Interviewer: The target is a bacterial transposase IS110-like N-terminal domain-containing protein: MQKIAYLALDVHARSCTLGNMDHNGNFRGNVEFATSEKNIIHALTSIKAKTKLLTIEEGTLTHWAAQAASSHVTEVIVCDPRENVLIYKSSNKKDSEDTRNLCRLLRMGELKQIYHPENDDRAIFKAAAQHYLDLRNQLTRLKHKIKASYRRWGVIDIFTSCVYSPGRRGKYIKQIKHPPIQKQLGQLYHLMDQTEAMRRSALESMKQLGRNYPEICEFKKIPGIADVNTHIFDAFVQTPH

The starting minibinder is: MSEEERKKRKEELLKKAREEARKLIEAYRELMDVAEEDDKNPDSDDEEMLRKSEKAVEKVLEQWDKFLQALWEYKKAS

Structure prediction before any mutation:
């Protein structure tokens, strides 16, 4: 029925809202549904238009939602939510008004399209980087717990990292007078040592994931880029330690 | 757009992609330096090392996105 449908999908963990604006700029309404690939496809295929342009703001669920939609619309346009905030600053808690604004921006050509790769490689690398940071954060928390246990049981002069050292921690553990507390500290040290090993493994995984990005391989094909590509591959491949 | 203008635009986009690639390499090297310091310096402040790690990872991810965007824009102009 429509020549062009300007669509905006607002994706949340439990629910989605799909807004629809026709080529004349008339907002045809929203459809709300439970979040799933099947429901996204159903909502998109239920719209009768020769051309379907869909926008989704960059966010946590965008890669998954864009992949689910990609073969059921003419084009998926991922946009920068920070640019959209600058265009409309009024606080609006209703998803239906957010989708109307996105549809309007899409129709008027005012969205800043950002590159969103078709493959999963970028999303996998970002997840690996976050995993590395989570492990580093957990390592810090475990070290704090170890120091807090020492302070609680009267070992106060522990301002050095030697307390964590496999070769030197025994000096501090034996200052604890109570074998049950020494055992609890041993369990904390075990977790700390495992978390450190996992952090190092996560770093290695990031290095390996970076070596084979298809976008870097395409960049190598551009004349005059060979020295830059060499630096990128060397940086991701180097694991002297 | 004239052929000369198109060629100049492509050269500008390639220059941008090269610059973003250089910044990505530098950001990655900085992350590896932080990781090496974290591994080698047992006396380092854990909160400071966490802050450095967060900043370095954030920079790598930021530069990755900027590089991909610049490369994509160059490819569209070709």
């Amino acid at each position: 029925m429509q020549k062009i449908a300007y669509l905006a999908l607002d994706v949340h963990a439990r629910s989605c809202t799909l807004g629809n604006m026709d080529h004349n700029g008339n907002f045809r309404g929203n459809v709300e549904f439970a979040t799933s690939e099947k429901n996204i496809i159903h909502a998109l295929t239920s719209i009768k238009a020769k051309t379907k342009l869909l926008t989704i703001e960059e966010g946590t669920l965008t890669h998954w939602a864009a992949q689910a939609a990609s073969s059921h619309v003419t084009e998926v346009i991922v946009c920068d939510p920070r640019e959209n905030v600058l265009i409309y600053k009024s606080s609006n808690k209703k998803d239906s008004e957010d989708t109307r604004n996105l549809c309007r921006l899409l129709r008027m050509g005012e969205l800043k399209q950002i590159y969103h790769p078709e493959n999963d490689d970028r999303a996998i690398f970002k997840a690996a980087a976050q995993h590395y940071l989570d492990l580093r954060n957990q390592l810090t928390r475990l070290k704090h717990k170890i120091k807090a246990s020492y302070r609680r049981w009267g070992v106060i002069d522990i301002f050095t990292s030697c307390v964590y050292s496999p070769g030197r921690r025994g000096k501090y553990i034996k200052q604890i007078k109570h074998p049950p507390i020494q055992k609890q500290l041993g369990q904390l040290y075990h977790l700390m040592d495992q978390t450190e090993a996992m952090r190092r493994s996560a770093l290695e995984s990031m290095k390996q994931l970076g070596r084979n990005y298809p976008e870097i391989c395409e960049f190598k094909k551009i004349p005059g880029i060979a020295d830059v590509n060499t630096h990128i591959f060397d940086a991701f491949v180097q694991t002297p330690h | 757009m004239s052929e000369e203008e198109r060629k100049k635009r492509k050269e500008e986009l390639l220059k941008k992609a090269r610059e973003e690639a250089r910044k990505l390499i530098e950001a990655y090297r900085e992350l590896m330096d932080v990781a090496e310091e974290d591994d080698k310096n047992p006396d380092s402040d854990d909160e400071e090392m966490l802050r450095k790690s967060e900043k370095a990872v954030e920079k790598v991810l930021e530069q990755w996105d900027k590089f991909l965007q610049a490369l994509w824009e160059y490819k569209k102009a070709s």

Designer: All structures and outcomes here are computed, not measured.

Interviewer: Is the L50H design a better binder than the start, our reference?

Designer: No, they're predicted to be on par. In the binder's second helix, Leu50 packs against target Arg136 and Asn137. Histidine keeps Asn137 and trades Arg136 for Leu133, apparently an even exchange. We keep leucine.

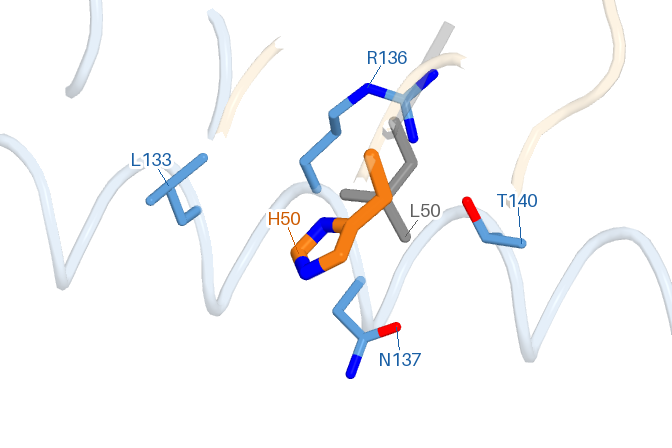
L50H near target Leu133, Arg136 and Asn137, with the old side chain gray, the new one orange and target residues blue. In every panel, a dashed line is a polar contact in that particular model; only those that persist from model to model count as bonds in the text.

Interviewer: Does D43V+F67W gain or lose affinity?

Designer: Neither, in the prediction. In the binder's loop, valine replaces hydrogen bonds to target Ser161 with packing. In the second helix, Phe67 rests on target Ile216 and Phe219, whereas tryptophan finds no stable partner, and the binder shifts. Neither substitution stays.

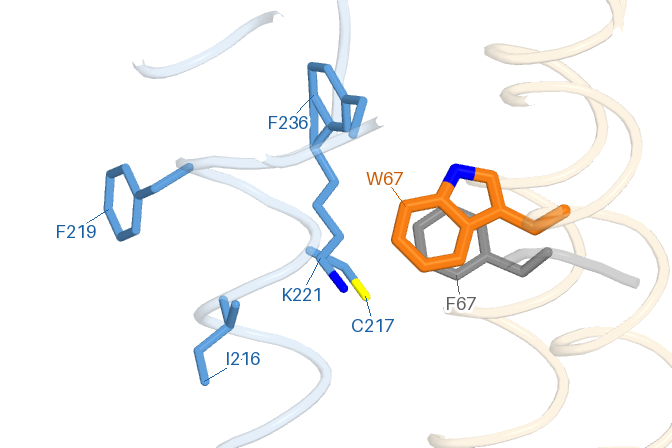
F67W near target Ile216 and Phe219.

Interviewer: F67A: keep or toss?

Designer: Toss; predicted binding is far worse, with no reliable placement of the binder. Since tryptophan is tolerated without steady target contact, I infer that bulk matters here, perhaps partly to support the binder's own helices.

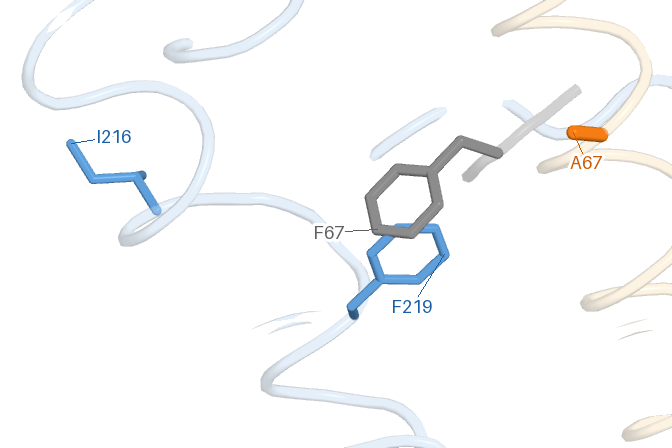
F67A with target Ile216 and Phe219.

Interviewer: What does V60E do to binding?

Designer: It greatly weakens predicted binding, leaving the complex's arrangement uncertain. Val60, in the second helix, lies against target Phe125, and burying a charge beside that ring is probably costly.

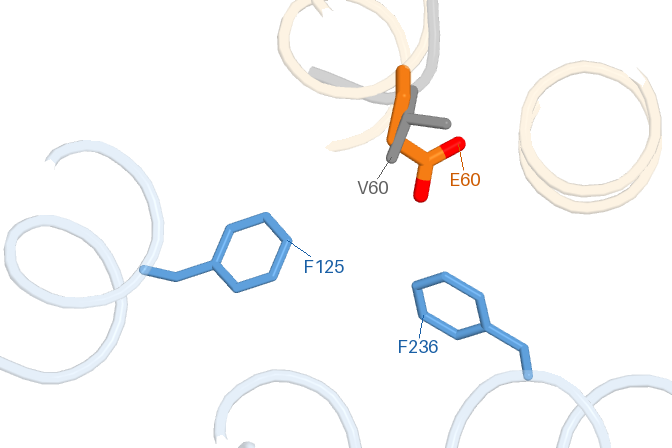
V60E near target Phe125 and Phe236.

Interviewer: Does D39E+P42H leave binding intact?

Designer: Yes, essentially untouched as modelled. Like Asp39 in the first helix, glutamate forms salt bridges with target Arg199 and Arg200 while sitting near the like-charged Glu196. In the loop, His42 loses proline's backbone hydrogen bond to target Ser161 and only grazes the surface. The reference stands.

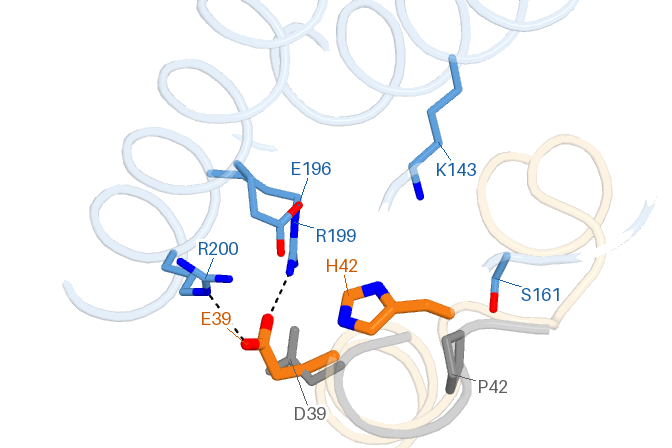
D39E+P42H near target Ser161, Glu196, Arg199 and Arg200.

Interviewer: Is Y28F+Y74W a better binder than the reference?

Designer: No, the predictions are level. Phe28, in the first helix, keeps target Phe236 and adds Ile232. Trp74, near the binder's end, packs on target Ile222 as tyrosine does. These greasy patches seem to accept either ring, and we keep the tyrosines.

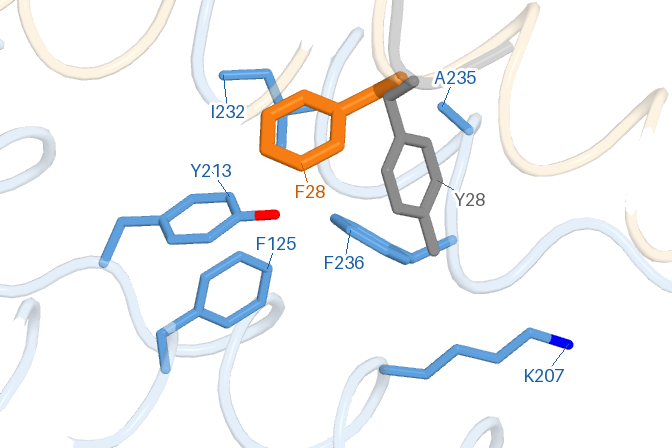
Y28F near target Ile232 and Phe236.

Interviewer: Does D39W+W72F gain or lose affinity?

Designer: Predicted affinity is unchanged. Trp39 gives up the salt bridges but lies along target Glu196, Arg199, Arg200 and Leu203, which may compensate. Phe72, in the second helix, retains tryptophan's contacts with target Gln113 and Tyr115. Neither is adopted.

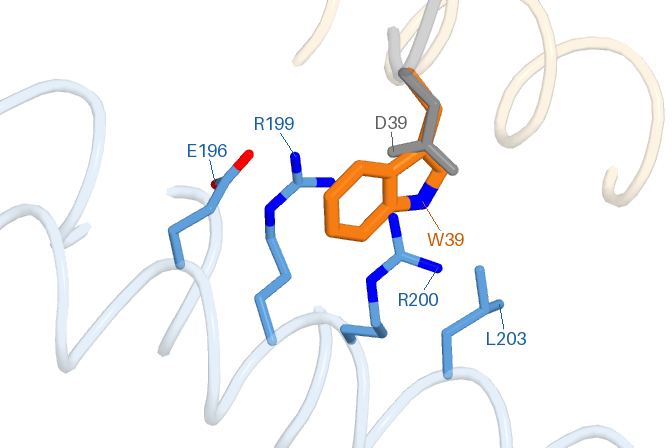
D39W with target Glu196, Arg199, Arg200 and Leu203.

Interviewer: Keep or toss E47D?

Designer: Keep; predicted binding improves, making this the reference. Early in the second helix, Glu47 both packs against and hydrogen-bonds to target His144. The shorter aspartate keeps just the bond, and binder Val57 gains contact with target Ala129. A less flexible side chain may be cheaper to hold still, but the contacts don't settle it.

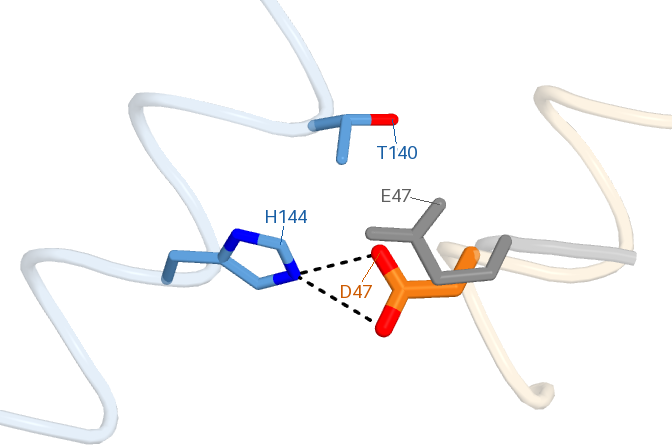
E47D near target Thr140 and His144.

Interviewer: What does L50K+L68H do?

Designer: It weakens modelled binding, so both go. Lys50 keeps target Asn137 but loses Arg136 and Thr140. Farther along that helix, His68 keeps target Tyr115 and Glu215 but loses Tyr213. Lost leucine packing or a positive charge near Arg136 could be responsible; the two substitutions can't be separated.

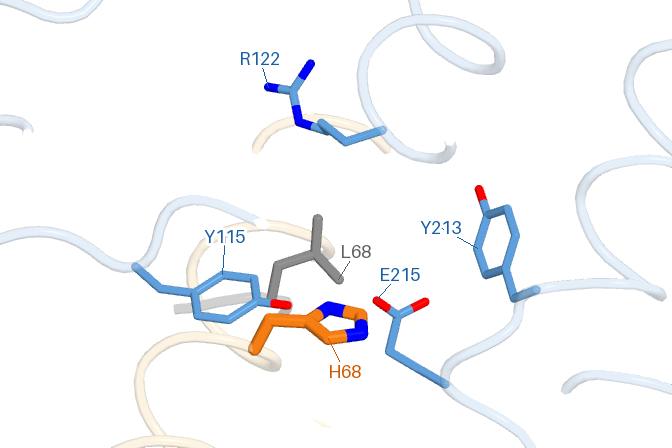
L68H near target Tyr115, Tyr213 and Glu215.

Interviewer: Does P42L leave binding intact?

Designer: Yes, the prediction holds steady. In this reference, the loop residue's backbone hydrogen-bonds to target Lys143. Leucine preserves that bond and packs on target Tyr164 instead of Ser165. The side chain seems to matter little, and proline stays.

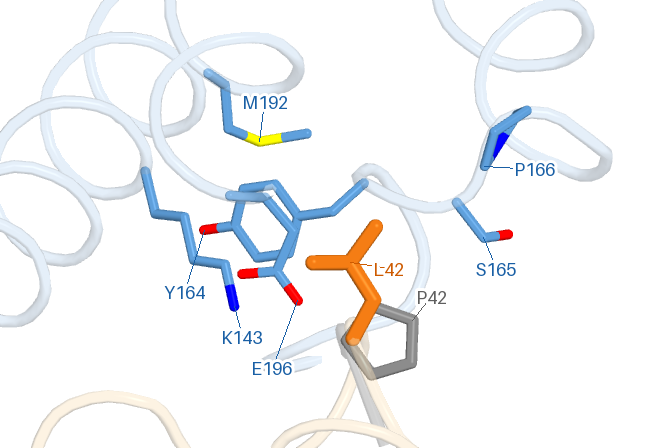
P42L near target Lys143, Tyr164 and Ser165.

Interviewer: Does A35K make a better binder?

Designer: No, a far poorer one is predicted, without a trustworthy binding arrangement. Ala35, in the first helix, just brushes target Tyr132, Arg199 and Leu203. Lysine probably brings too much length and an unwelcome positive charge beside that arginine.

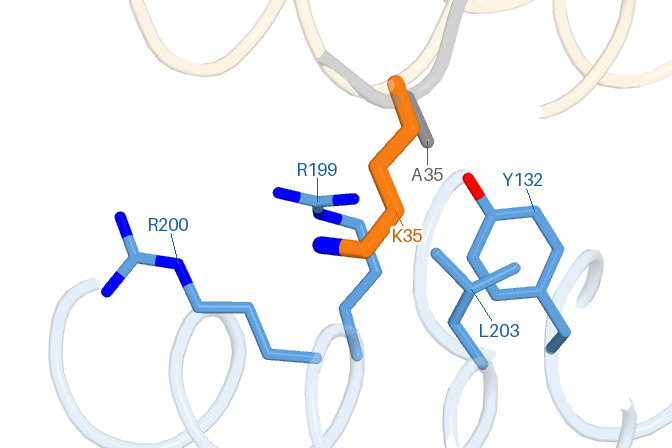
A35K laid onto the earlier design's pose, with target Tyr132, Arg199 and Leu203.

Interviewer: Does M49A gain or lose affinity?

Designer: It loses predicted affinity, so methionine stays. Either residue at this second-helix position makes only glancing contact with target Arg136, so the contacts don't explain the loss.

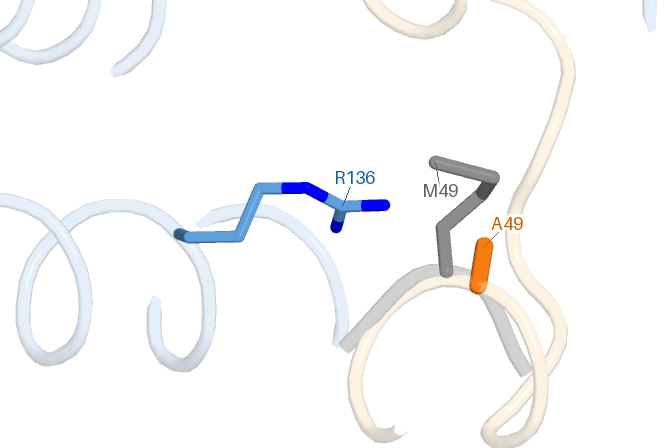
M49A with target Arg136.

Interviewer: S53E+Q69Y: keep or toss?

Designer: Keep; computed binding improves, and both join E47D in the reference. Both sit in the second helix. Ser53 hardly reaches target Leu133 and Arg136, while the longer glutamate packs against and hydrogen-bonds to target Tyr132. Tyr69 packs on target Tyr115, replacing glutamine's contact with Ile114 and its hydrogen bonds to the backbone of Gln113 and Tyr115. The binder also shifts, gaining loop contacts with target Thr160 and Lys143 while its Asp46 loses a salt bridge to Arg136. Neither substitution can take sole credit.

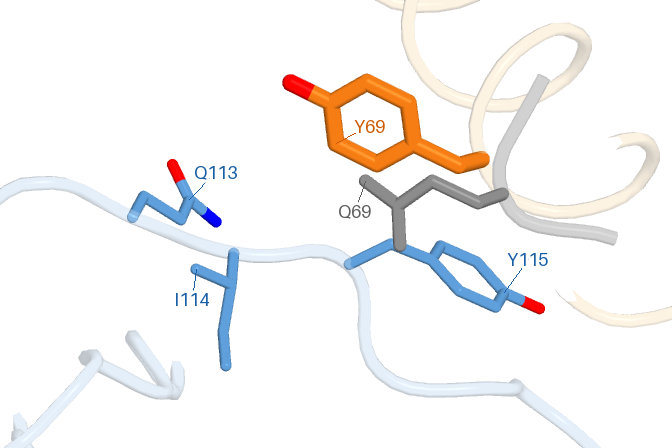
Q69Y with target Gln113, Ile114 and Tyr115.

Interviewer: What does Y28F alone do now?

Designer: Nothing notable to predicted binding. Tyr28 now hydrogen-bonds to the backbone of target Lys207 and touches Gly210. Phenylalanine loses the bond but adds target Phe125 and Pro214, so the hydroxyl looks dispensable. The reference stands.

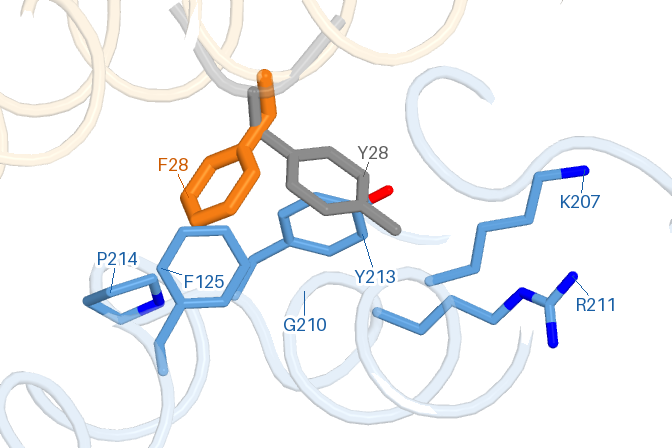
Y28F near target Phe125, Lys207, Gly210 and Pro214.

Interviewer: Does Y28F+M32F leave binding intact?

Designer: Yes, essentially unchanged in the prediction. Phe28 meets target Phe125, Gly210, Tyr213 and Phe236. One helical turn on, Phe32 keeps methionine's contact with target Lys207 and adds Met206 and Phe236. The extra packing brings no clear gain, so neither is retained.

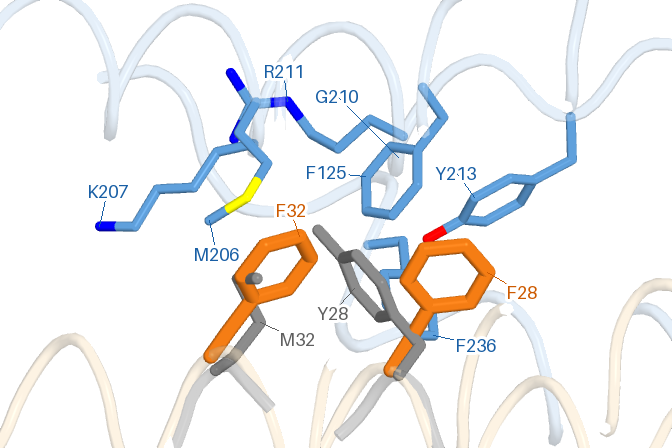
Y28F+M32F near target Phe125, Met206, Lys207 and Phe236.

Interviewer: Is I25D better than the reference?

Designer: No, it's predicted to be poorer, and we drop it. Ile25, in the first helix, has no consistent target contact in this reference. Aspartate touches target His231 and Ile232 and hydrogen-bonds to the latter's backbone, while the binder's loop loses contacts with target Thr160 and Ser161. Charge in these oily surroundings may cost more than the bond returns.

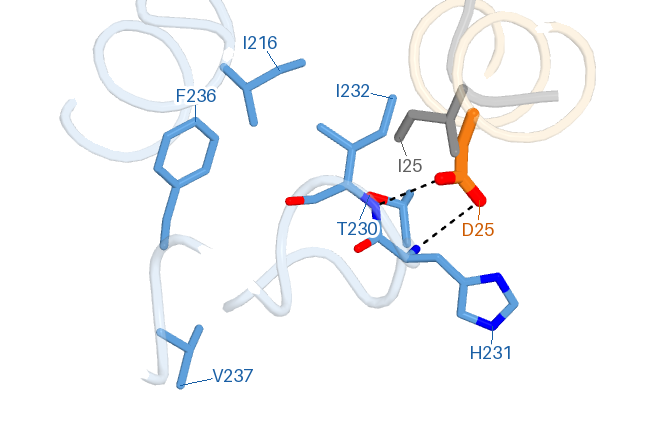
I25D near target His231 and Ile232.

Interviewer: Does A35I+E54K gain or lose affinity?

Designer: Neither, as modelled. Ile35 turns alanine's light touch on target Tyr132 and Leu203 into real packing, so there seems to be room for a larger nonpolar residue. In the second helix, Lys54 packs on target Leu133 as glutamate does, despite the reversed charge. We keep neither.

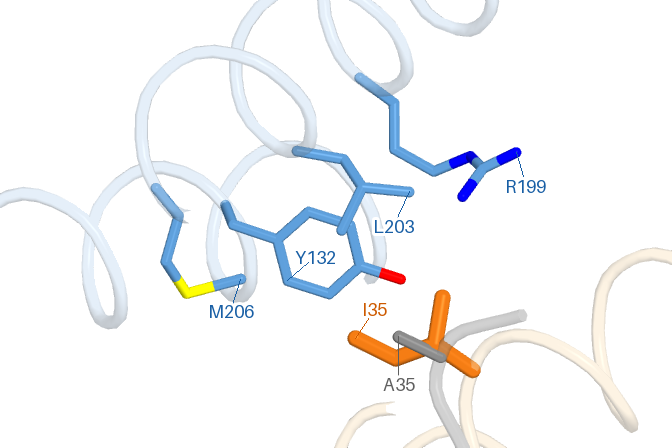
A35I near target Tyr132 and Leu203.

Interviewer: Keep or toss A17I+E36T?

Designer: Toss; predicted binding worsens. In the first helix, Ile17 packs on target Phe219, which alanine scarcely reaches. Thr36 gives up glutamate's salt bridge to target Lys207 and only skims Leu203. The lost bridge is a plausible cause, though crowding by isoleucine could contribute.

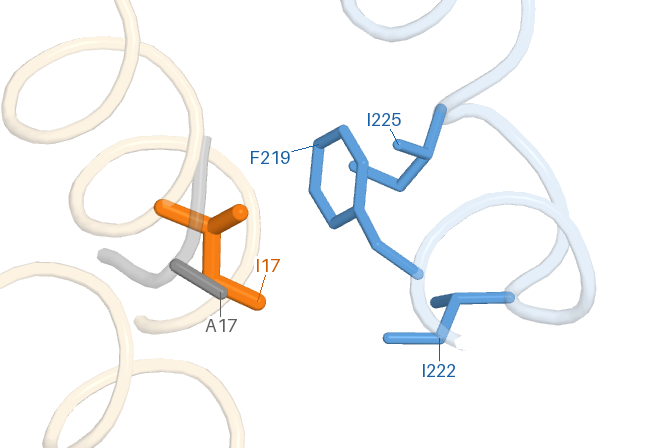
A17I near target Phe219, Ile222 and Ile225.

Interviewer: Which design is best overall?

Designer: E47D+S53E+Q69Y, predicted to bind far better than the start: MSEEERKKRKEELLKKAREEARKLIEAYRELMDVAEEDDKNPDSDDDEMLRKEEKAVEKVLEQWDKFLYALWEYKKAS

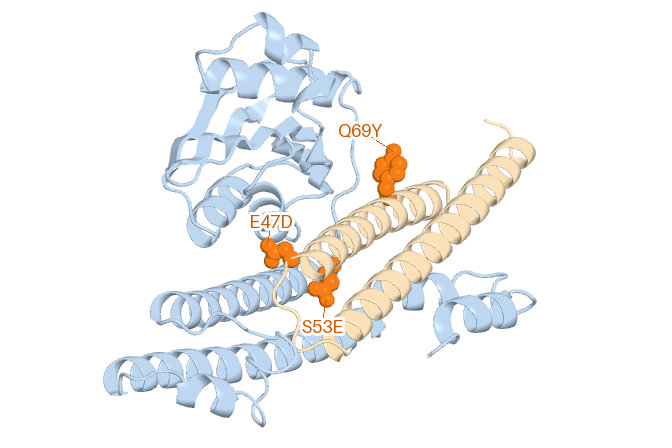
The final complex, with the target pale blue, the binder pale orange and side chains that differ from the start as orange spheres.

Interviewer: What does this target want from a binder?

Designer: The predictions favor a nonpolar face on the second helix, with valine at binder position 60 against target Phe125 and a large aromatic at 67 near Phe219. Binder Leu61, Trp64, Leu68 and Trp72 extend that face toward target Tyr115, though 61 and 64 are untested.

They also favor aspartate at 47, which ends up paired with target Arg141, and the combination of Glu53 against target Tyr132 with Tyr69 against target Tyr115. Binder Met49 is worth retaining, as are, less certainly, Glu36 facing target Lys207 and the leucine at 50. Position 28 accepts either tyrosine or phenylalanine, and 39 and 42 tolerate varied side chains.

Avoid acids at binder positions 25 and 60, lysine at 35 and alanine at 67. Extra contacts alone don't reliably improve predicted binding.